# Recognition of a Latilactobacillus DUF1827 protein by an antibody Fv

The target is a DUF1827 family protein from Latilactobacillus, possibly a single domain of it: MRLINITNSYHRLVTQQLATTKADYVSVYSLGKTTVLFTRSSKTREILLKNDKRHIQQAEIDFVLKELVDIDSTDDVEILNDGSLVEITIPTPSTTAS

The starting Fv, with heavy and light chains each numbered sequentially: VH: EVQLLESGGGLVQPGGSLRLSCAASGFTLEGSTTMWVRQAPGKGLEWVSGIDRRFGRPVYADSVKGRFTISRDNSKNTLYLQMNSLRAEDTAVYYCAYNQYDFDTGKPRDIWGQGTMVTVSS VL: DIQMTQSPSTLSASVGDRVTITCRASQSIYNLLAWYQQKPGKAPKLLIYKAKKLQSGVPSRFSGSGSGTEFTLTISSLQPDDFATYYCQQDFNLWTFGQGTKVEIK

The predicted pose of the binder on its target:
């Protein structure tokens, strides 16, 4: 399993996502036939997995969590799994500690 | 002041229909995960149906698929559950629940109603 | 579908006892596990979220641990207010509840 960065092929989607979410950074990957949209803002990092043909598999979720966000280093994650669409939200690291 | 209030429960015969309502006050349902959870007398909690926060897409437990329909009217700040083809095993207290995780505070907002009783018997 | 298995189903204990309830998921749910307390005639009340984080207003005698597939709720010194039924709940794929653990007075 590997992520292929295809961001340059999705310039319109990237521009729209930057504008609508006020993100600092947007990238798009292919994982076989699954499309992965990564969005980073000052508060959160979001991963959206979409596959038009089948449900997102557990192995795909595990892989993107490890490769894109190093899930082993965080314990604050939200996942919304709707079968063919999975949204993962993780906090962006804070620059201020109290 | 923040509250979920279920209504529409009652006694209904097998094969009948009933519509549950869940009115929110003091906060907005739109853009959040909202759901129905039921509990048969003397039994545990069972998730029934929900609307996800991102896409507003209805999802259902296998036990109710094809018979129940969840919807949300954002202008009325109300969640609905239309229950058709009711069976004896649908007899339960039905709770409305709201859950949203706030990454800014690191805390959930978890709100439940007091429940409405649905009895399905002849 | 993710199955959640709690043990024990019923637990008899005295005030002051240390109580441990376990919950096992049929697949990894990371830390997306909550613990709820329910008393008769009342809606469930959230105690623990993200496996180990304490909800506001919940006494510090409650604690949660675990990740992946194995999770534990601990009450360090049982109080009279703690006799209730406890449910684990996964939040990874929709919601699934464990069957519950009733904590009764011995």
């Amino acid at each position: 399993m590997r992520l292929i960065n295809i961001t340059n092929s999705y310039h319109r989607l990237v521009t729209q996502q930057l504008a609508t979410t006020k993100a600092d950074y947007v990238s798009v990957y292919s994982l076989g036939k699954t499309t992965v949209l990564f969005t980073r803002s000052s508060k959160t990092r979001e991963i959206l997995l979409k596959n038009d043909k089948r449900h997102i598999q557990q192995a795909e979720i595990d892989f993107v969590l490890k490769e894109l966000v190093d899930i082993d280093s965080t314990d604050d994650v939200e996942i919304l799994n709707d079968g063919s669409l999975v949204e993962i939200t993780i906090p962006t690291p804070s620059t201020t500690a109290s | 002041e923040v509250q979920l209030l279920e209504s529409g429960g009652g006694l209904v015969q097998p094969g009948g229909s009933l519509r549950l309502s869940c009115a929110a006050s003091g906060f907005t349902l739109e853009g959040s995960t909202t759901m129905w959870v039921r509990q048969a007398p003397g039994k545990g909690l069972e998730w029934v149906s929900g609307i996800d926060r991102r896409f507003g897409r209805p999802v259902y437990a296998d036990s109710v698929k094809g018979r129940f329909t969840i919807s949300r009217d954002n202008s009325k700040n109300t969640l609905y559950l239309q229950m058709n083809s009711l069976r004896a095993e649908d007899t339960a207290v039905y709770y409305c629940a709201y859950n949203q995780y706030d990454f800014d505070t690191g805390k959930p907002r978890d709100i439940w109603g007091q429940g409405t009783m649905v009895t399905v018997s002849s | 579908d993710i199955q959640m298995t709690q043990s024990p189903s019923t637990l008899s204990a005295s005030v002051g006892d240390r109580v441990t309830i376990t919950c096992r998921a049929s697949q990894s749910i990371y830390n997306l596990l909550a613990w709820y307390q329910q008393k008769p005639g009342k809606a469930p009340k959230l105690l623990i979220y993200k496996a180990k984080k304490l909800q506001s207003g919940v006494p510090s005698r409650f604690s949660g641990s675990g990740s992946g597939t194995e999770f534990t709720l601990t009450i360090s010194s049982l109080q009279p207010d703690d006799f209730a039924t406890y449910y684990c709940q996964q939040d990874f794929n929709l919601w699934t509840f464990g069957q519950g653990t009733k904590v009764e007075i011995k």

All structures and outcomes below come from a structural model, and although plausible, none has been verified by measurement.

## 1. Light K50L

With light K50L, predicted affinity falls sharply. In the incumbent, as yet the starting design, this CDR-L2 lysine forms a salt bridge with target E78 and a hydrogen bond to the backbone of target V77. Leucine can do neither, which may explain why the candidate finds no reliable pose.

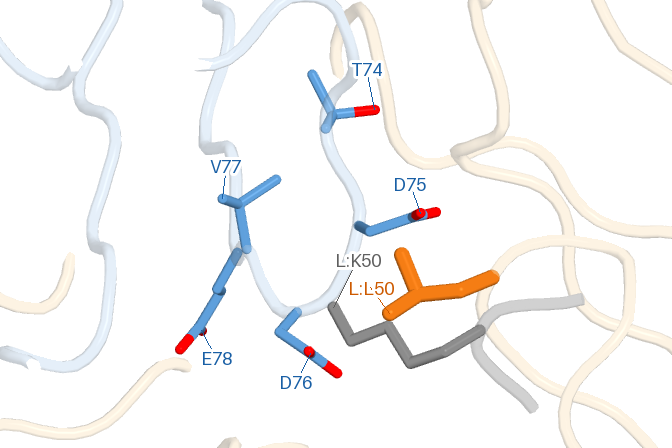
Light K50L near target V77 and E78, with the old side chain gray, the new one orange and target residues blue. Each close-up shows one of several predicted models, with close polar atoms joined by dashes; the text follows the consensus of the predictions, so the two can differ.

## 2. Heavy R57Y

Heavy R57Y is predicted to be harmful. The CDR-H2 arginine lies against target D82 and pairs with its charge. Tyrosine offers bulk without positive charge, probably a poor trade here, and the complex is no longer modelled with confidence.

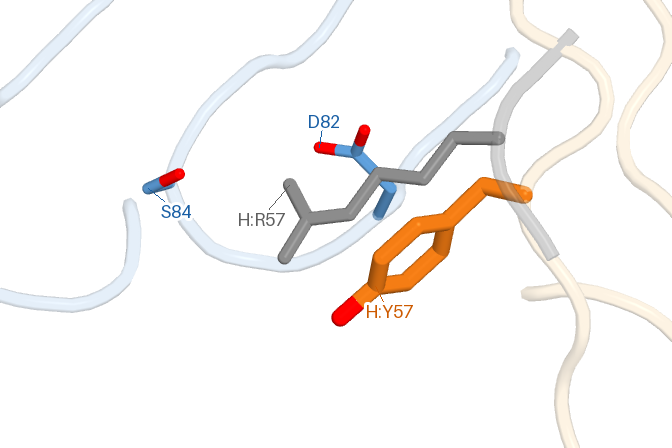
Heavy R57Y beside target D82 and S84.

## 3. Light K50Y

Light K50Y brings a large predicted loss, with no dependable pose. Tyrosine can donate a hydrogen bond, yet it fails as leucine does. The lysine's charge and flexible reach toward target V77 and E78 therefore seem to matter.

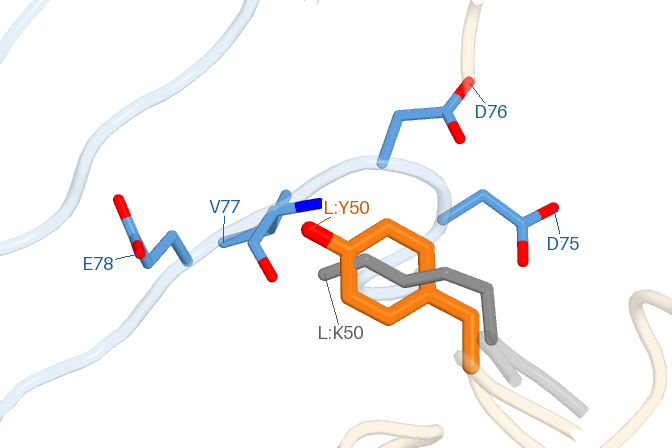
Light K50Y near target V77 and E78.

## 4. Light D91Y and F92H

The modelled interface deteriorates severely when light D91Y accompanies light F92H. In CDR-L3, D91 sits near the like charge of target E78, while F92 covers target Q58, I61 and I79. Any electrostatic relief may be outweighed by tyrosine's bulk or histidine's polarity, but the pose is too uncertain to tell.

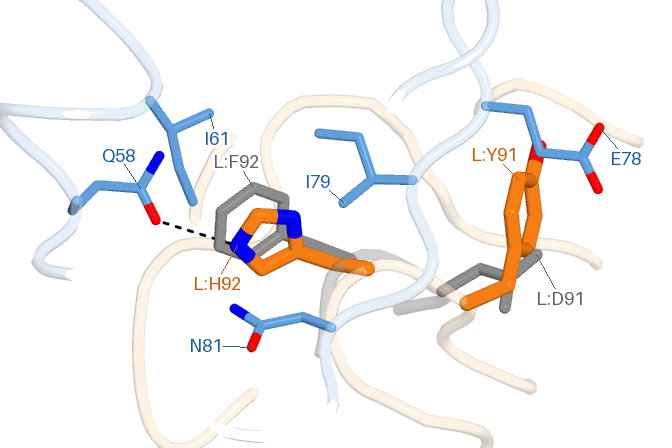
Light D91Y and F92H among target Q58, I61, E78 and I79.

## 5. Heavy F55W and light F92D

Together, heavy F55W and light F92D are predicted to be very harmful. Heavy F55, in CDR-H2, rests on target L48 and L85, where tryptophan may be too large. Aspartate at light 92 would bring charge against target I61 and I79. Either could account for the unresolved binding geometry.

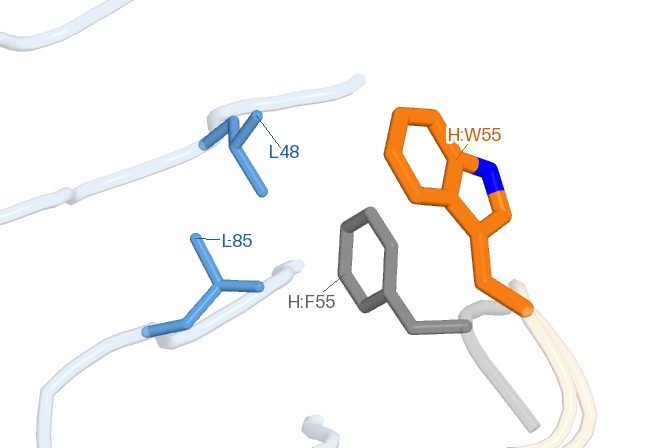
Heavy F55W near target L48 and L85, with the variant laid onto the earlier design's pose.

## 6. Heavy D52S, heavy F103H and light F92G

Combining heavy D52S, heavy F103H and light F92G makes predicted affinity fall steeply. Heavy D52 touches target L80, and F103 of CDR-H3 spreads across target T44, D76, E78 and T89 to P91. Shrinking one phenylalanine to histidine and stripping the other to glycine probably sacrifices much nonpolar surface. No convincing pose emerges, and the serine cannot be judged separately.

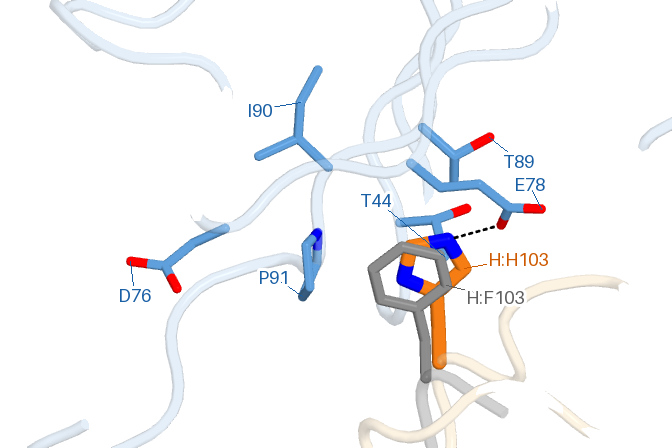
Heavy F103H amid target T44, D76, E78, T89, I90 and P91.

## 7. Heavy D104Y, light Y30H and light D91I

Heavy D104Y with light Y30H and D91I gives a major predicted loss. Heavy D104 normally pairs with target K43, while light Y30, in CDR-L1, hydrogen-bonds to target D62 and leans on target L65 and I79. The candidate gives up the acid and shortens that aromatic side chain, which may outweigh removing the charge at light 91. Its placement remains uncertain.

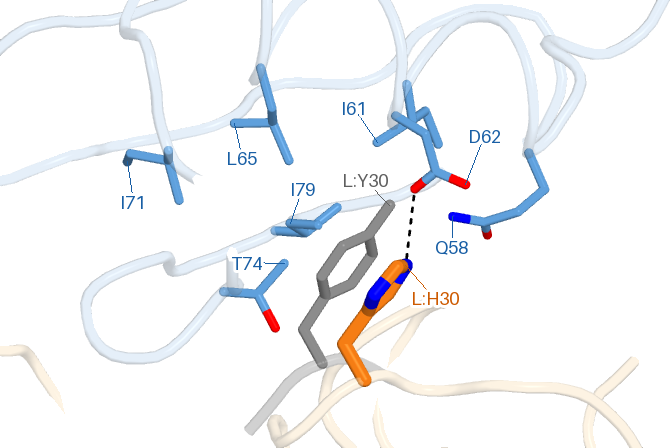
Light Y30H near target D62, L65 and I79.

## 8. Light L32M

Predicted affinity falls with light L32M. The leucine nestles against target V77 and I79, and methionine yields no trustworthy pose. Both are hydrophobic, so shape or methionine's greater flexibility may be responsible.

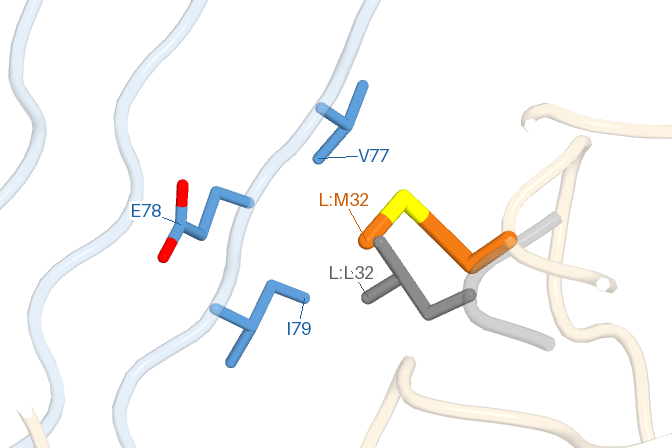
Light L32M beside target V77 and I79.

## 9. Heavy D52I, heavy Y101H and light N31F

Heavy D52I, heavy Y101H and light N31F give a large predicted gain. Light 31 exchanges a hydrogen bond to the backbone of target D75 for packing across target I71, T74, D75 and V77. Heavy I52 keeps contact with target L80 and adds D82, while heavy H101 retains the hydrogen bond to target D76 with less packing.

Elsewhere, heavy R53, light Y30 and light K53 settle against target L80, I71 and D75, respectively. Better nonpolar coverage and one fewer acid facing an acidic surface are plausible causes, though no change is isolated. This candidate becomes the incumbent.

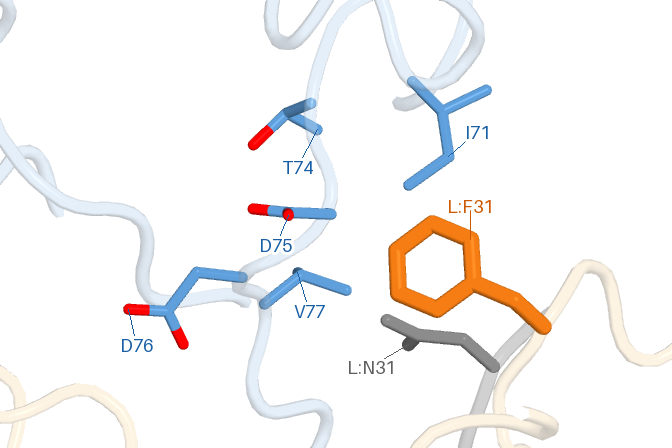
Light N31F against target I71, T74, D75 and V77.

## 10. Heavy D104W and light K53N

Pairing heavy D104W with light K53N is predicted to be highly harmful. Heavy D104 forms a salt bridge with target K43, and light K53 engages both the carboxylate and the backbone of target D75. Neutral replacements can sustain neither ion pair, a likely reason the model cannot place the Fv securely.

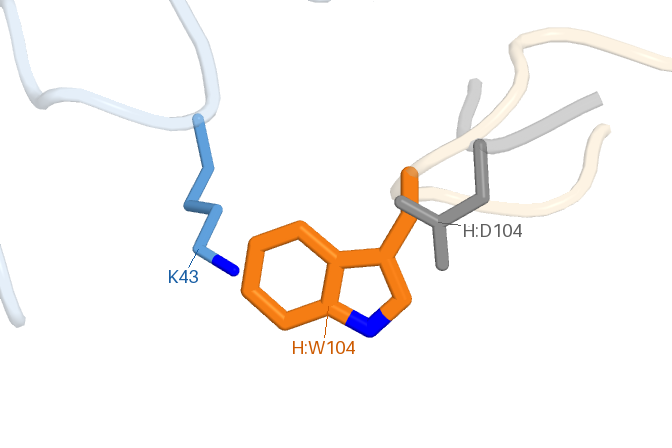
Heavy D104W beside target K43.

## 11. Heavy I52L and light F31N

Under heavy I52L and light F31N, the modelled interface deteriorates greatly. Leucine leaves target L80 and only grazes D82, the restored asparagine just brushes target D75, and heavy F55 loses target L85. Light Y30 gains packing on target D62, apparently little compensation. Since H101 is still present, the result suggests that I52, F31 or both underpin the earlier gain.

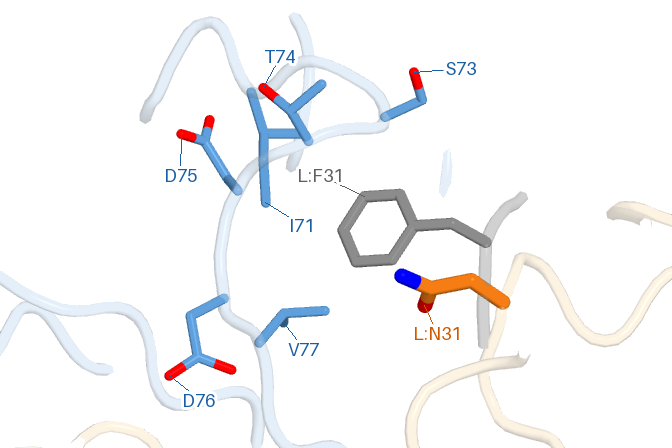
Light F31N near target I71, T74, D75 and V77.

## 12. Light N93K

Predicted affinity rises with light N93K. This CDR-L3 position loses a hydrogen bond to target N81 but still lies against it, so the contacts do not explain the gain. Added positive charge near an acidic surface may help. The lysine is carried forward.

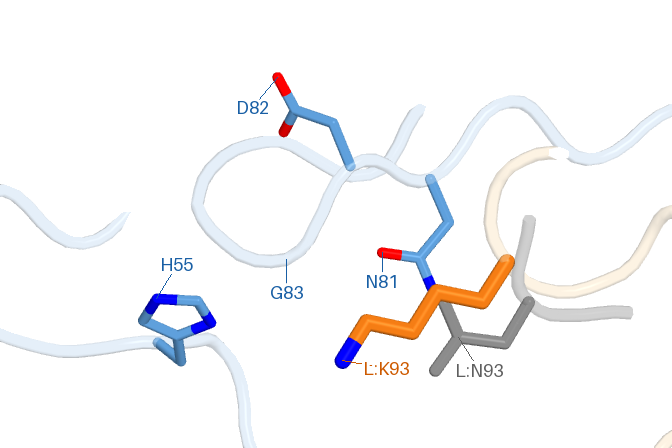
Light N93K near target N81 and D82.

## 13. Heavy R54H, light Y30E and light K53I

A large predicted loss follows heavy R54H with light Y30E and K53I. Heavy R54 bridges target E46 and E87, light K53 pairs with target D75, and light Y30 donates a hydrogen bond to target D62. Removing these cations while setting glutamate near D62 probably spoils charge complementarity, and no credible pose is found.

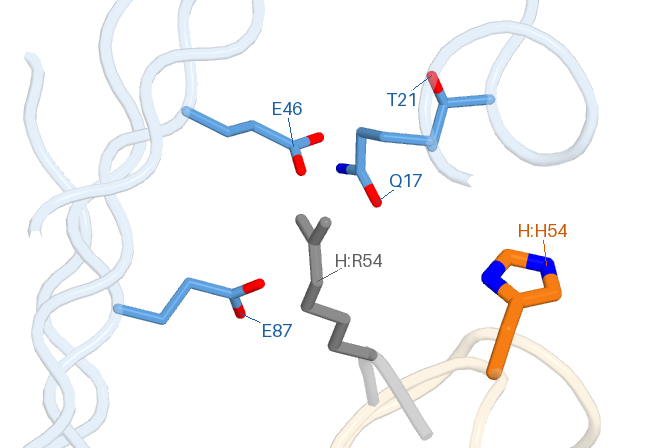
Heavy R54H near target E46 and E87, with the variant laid onto the earlier design's pose.

## 14. Light L32F and D91S

The modelled interface improves with light L32F and D91S. Where leucine now touches only target I79, phenylalanine spans I71, V77 and I79. Serine, like aspartate, scarcely meets target I79, but it removes a negative charge. Heavy H101 also gains a backbone hydrogen bond with target E78, and light Y30 reaches target K66. Fuller packing or reduced repulsion could be responsible, and both changes join the incumbent.

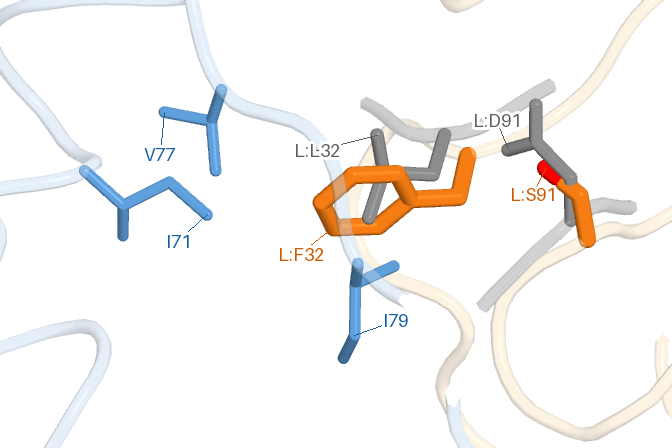
Light L32F and D91S near target I71, V77 and I79.

## 15. Heavy D104E

Heavy D104E is predicted to be harmless, though no better. The longer acid preserves the salt bridge with target K43, while heavy H101 loses its backbone hydrogen bond with target E78. Charge seems to matter more than exact length here. The incumbent keeps aspartate.

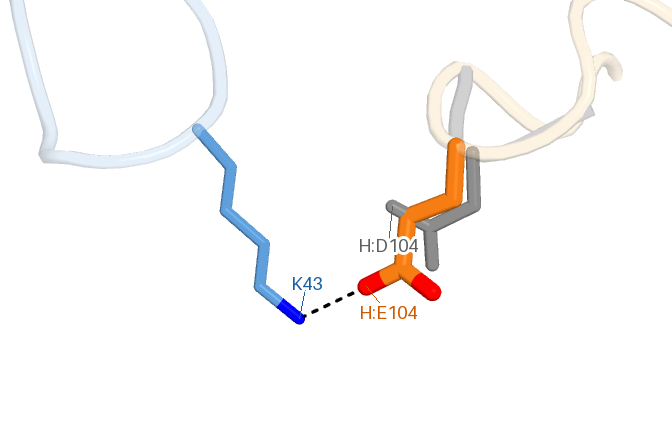
Heavy D104E beside target K43.

## 16. Light F32Y

Light F32Y sends predicted affinity falling sharply. Tyrosine keeps target I79 but leaves I71 and V77, hydrogen-bonding to target Q58 instead. Heavy R53 and R54 lose their salt bridges with target E87, and heavy F55 loses target L85, despite new contacts such as heavy R54 with target Q17. The hydroxyl probably suits the nonpolar patch poorly and shifts the whole Fv.

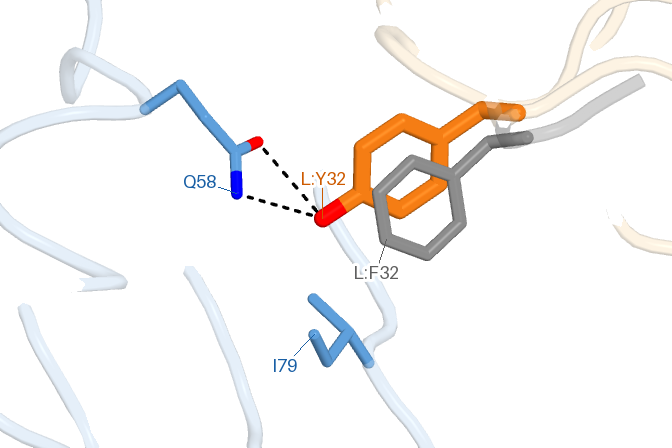
Light F32Y near target Q58 and I79, with the old binder laid onto the new pose.

## 17. Heavy D104E and P108Y

When heavy D104E is joined by heavy P108Y, the predicted loss is large. E104 touches target K43 without a salt bridge, heavy F55 leaves target L85 and E87, and heavy H101 again loses its backbone hydrogen bond. Because D104E alone is neutral, P108Y is implicated, alone or in combination. Neither residue at 108 steadily contacts the target, so proline may act by shaping CDR-H3.

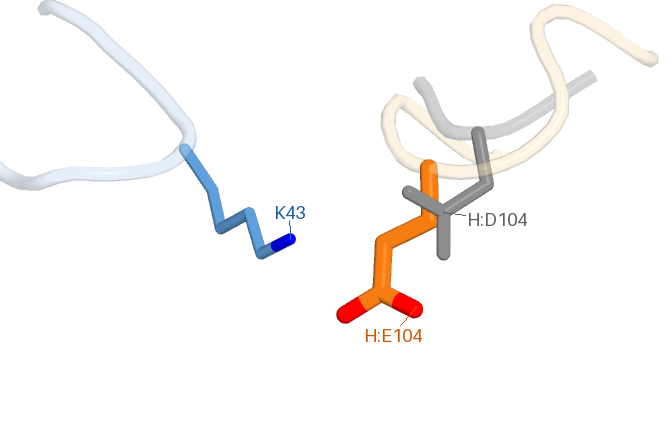
Heavy D104E near target K43.

## 18. Heavy R53L and F55L

Heavy R53L and F55L leave predicted affinity essentially unchanged. L53 keeps target L80 but forfeits salt bridges with target E78 and E87 and a hydrogen bond to target T89. L55 holds target L85 but not E87. Target E78 meanwhile gains a salt bridge from light K50, packing from light F32 and a new hydrogen bond from heavy H101 in place of the backbone one, which may compensate. The incumbent stands.

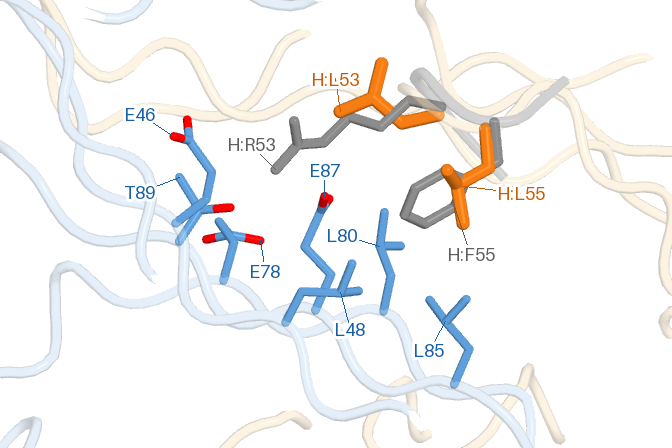
Heavy R53L and F55L near target E78, L80, L85, E87 and T89.

## The resulting Fv

Candidate 14 is the best overall, with a confidently modelled interface and a large predicted gain over the start. It carries heavy D52I and Y101H and light N31F, L32F, D91S and N93K.

Its sequence: VH: EVQLLESGGGLVQPGGSLRLSCAASGFTLEGSTTMWVRQAPGKGLEWVSGIIRRFGRPVYADSVKGRFTISRDNSKNTLYLQMNSLRAEDTAVYYCAYNQHDFDTGKPRDIWGQGTMVTVSS VL: DIQMTQSPSTLSASVGDRVTITCRASQSIYFFLAWYQQKPGKAPKLLIYKAKKLQSGVPSRFSGSGSGTEFTLTISSLQPDDFATYYCQQSFKLWTFGQGTKVEIK

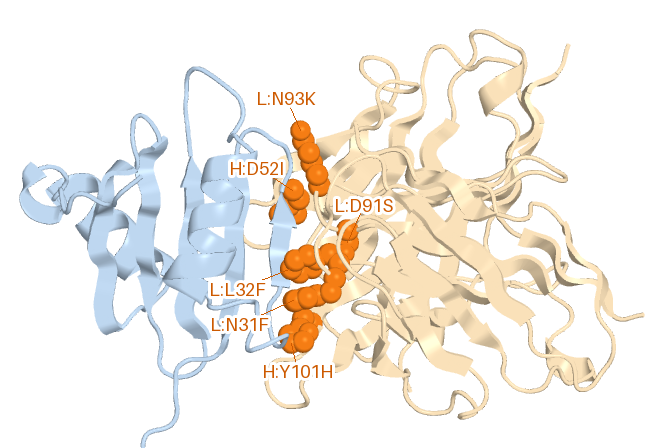
The final complex, with the target pale blue, the binder pale orange and side chains that differ from the start as orange spheres.

## What the target asks of a binder

The predictions favor broad nonpolar packing bordered by complementary charges. Light F31 and F32 cover the region around target I71, V77 and I79, light F92 covers target I61, and heavy F103 spans target T89 to P91. Heavy I52 suits target L80, while phenylalanine or leucine at heavy 55 serves target L85. Light Y30 combines packing with a hydrogen bond to target D62.

Lysine at light 50 and arginine at heavy 57 have the clearest support among the charged positions. Heavy R54 and light K53 face target acids and also appear worth keeping, although they are tested only alongside other changes. Heavy 104 accepts either acid opposite target K43. Lysine is preferred to asparagine at light 93, and small, neutral serine is compatible with light 91.

The predictions argue against tyrosine or methionine at light 32, against small or polar replacements for the packing phenylalanines, and probably against disturbing heavy P108. Removing a salt bridge is generally risky, though those of heavy R53 appear dispensable when target E78 finds other partners.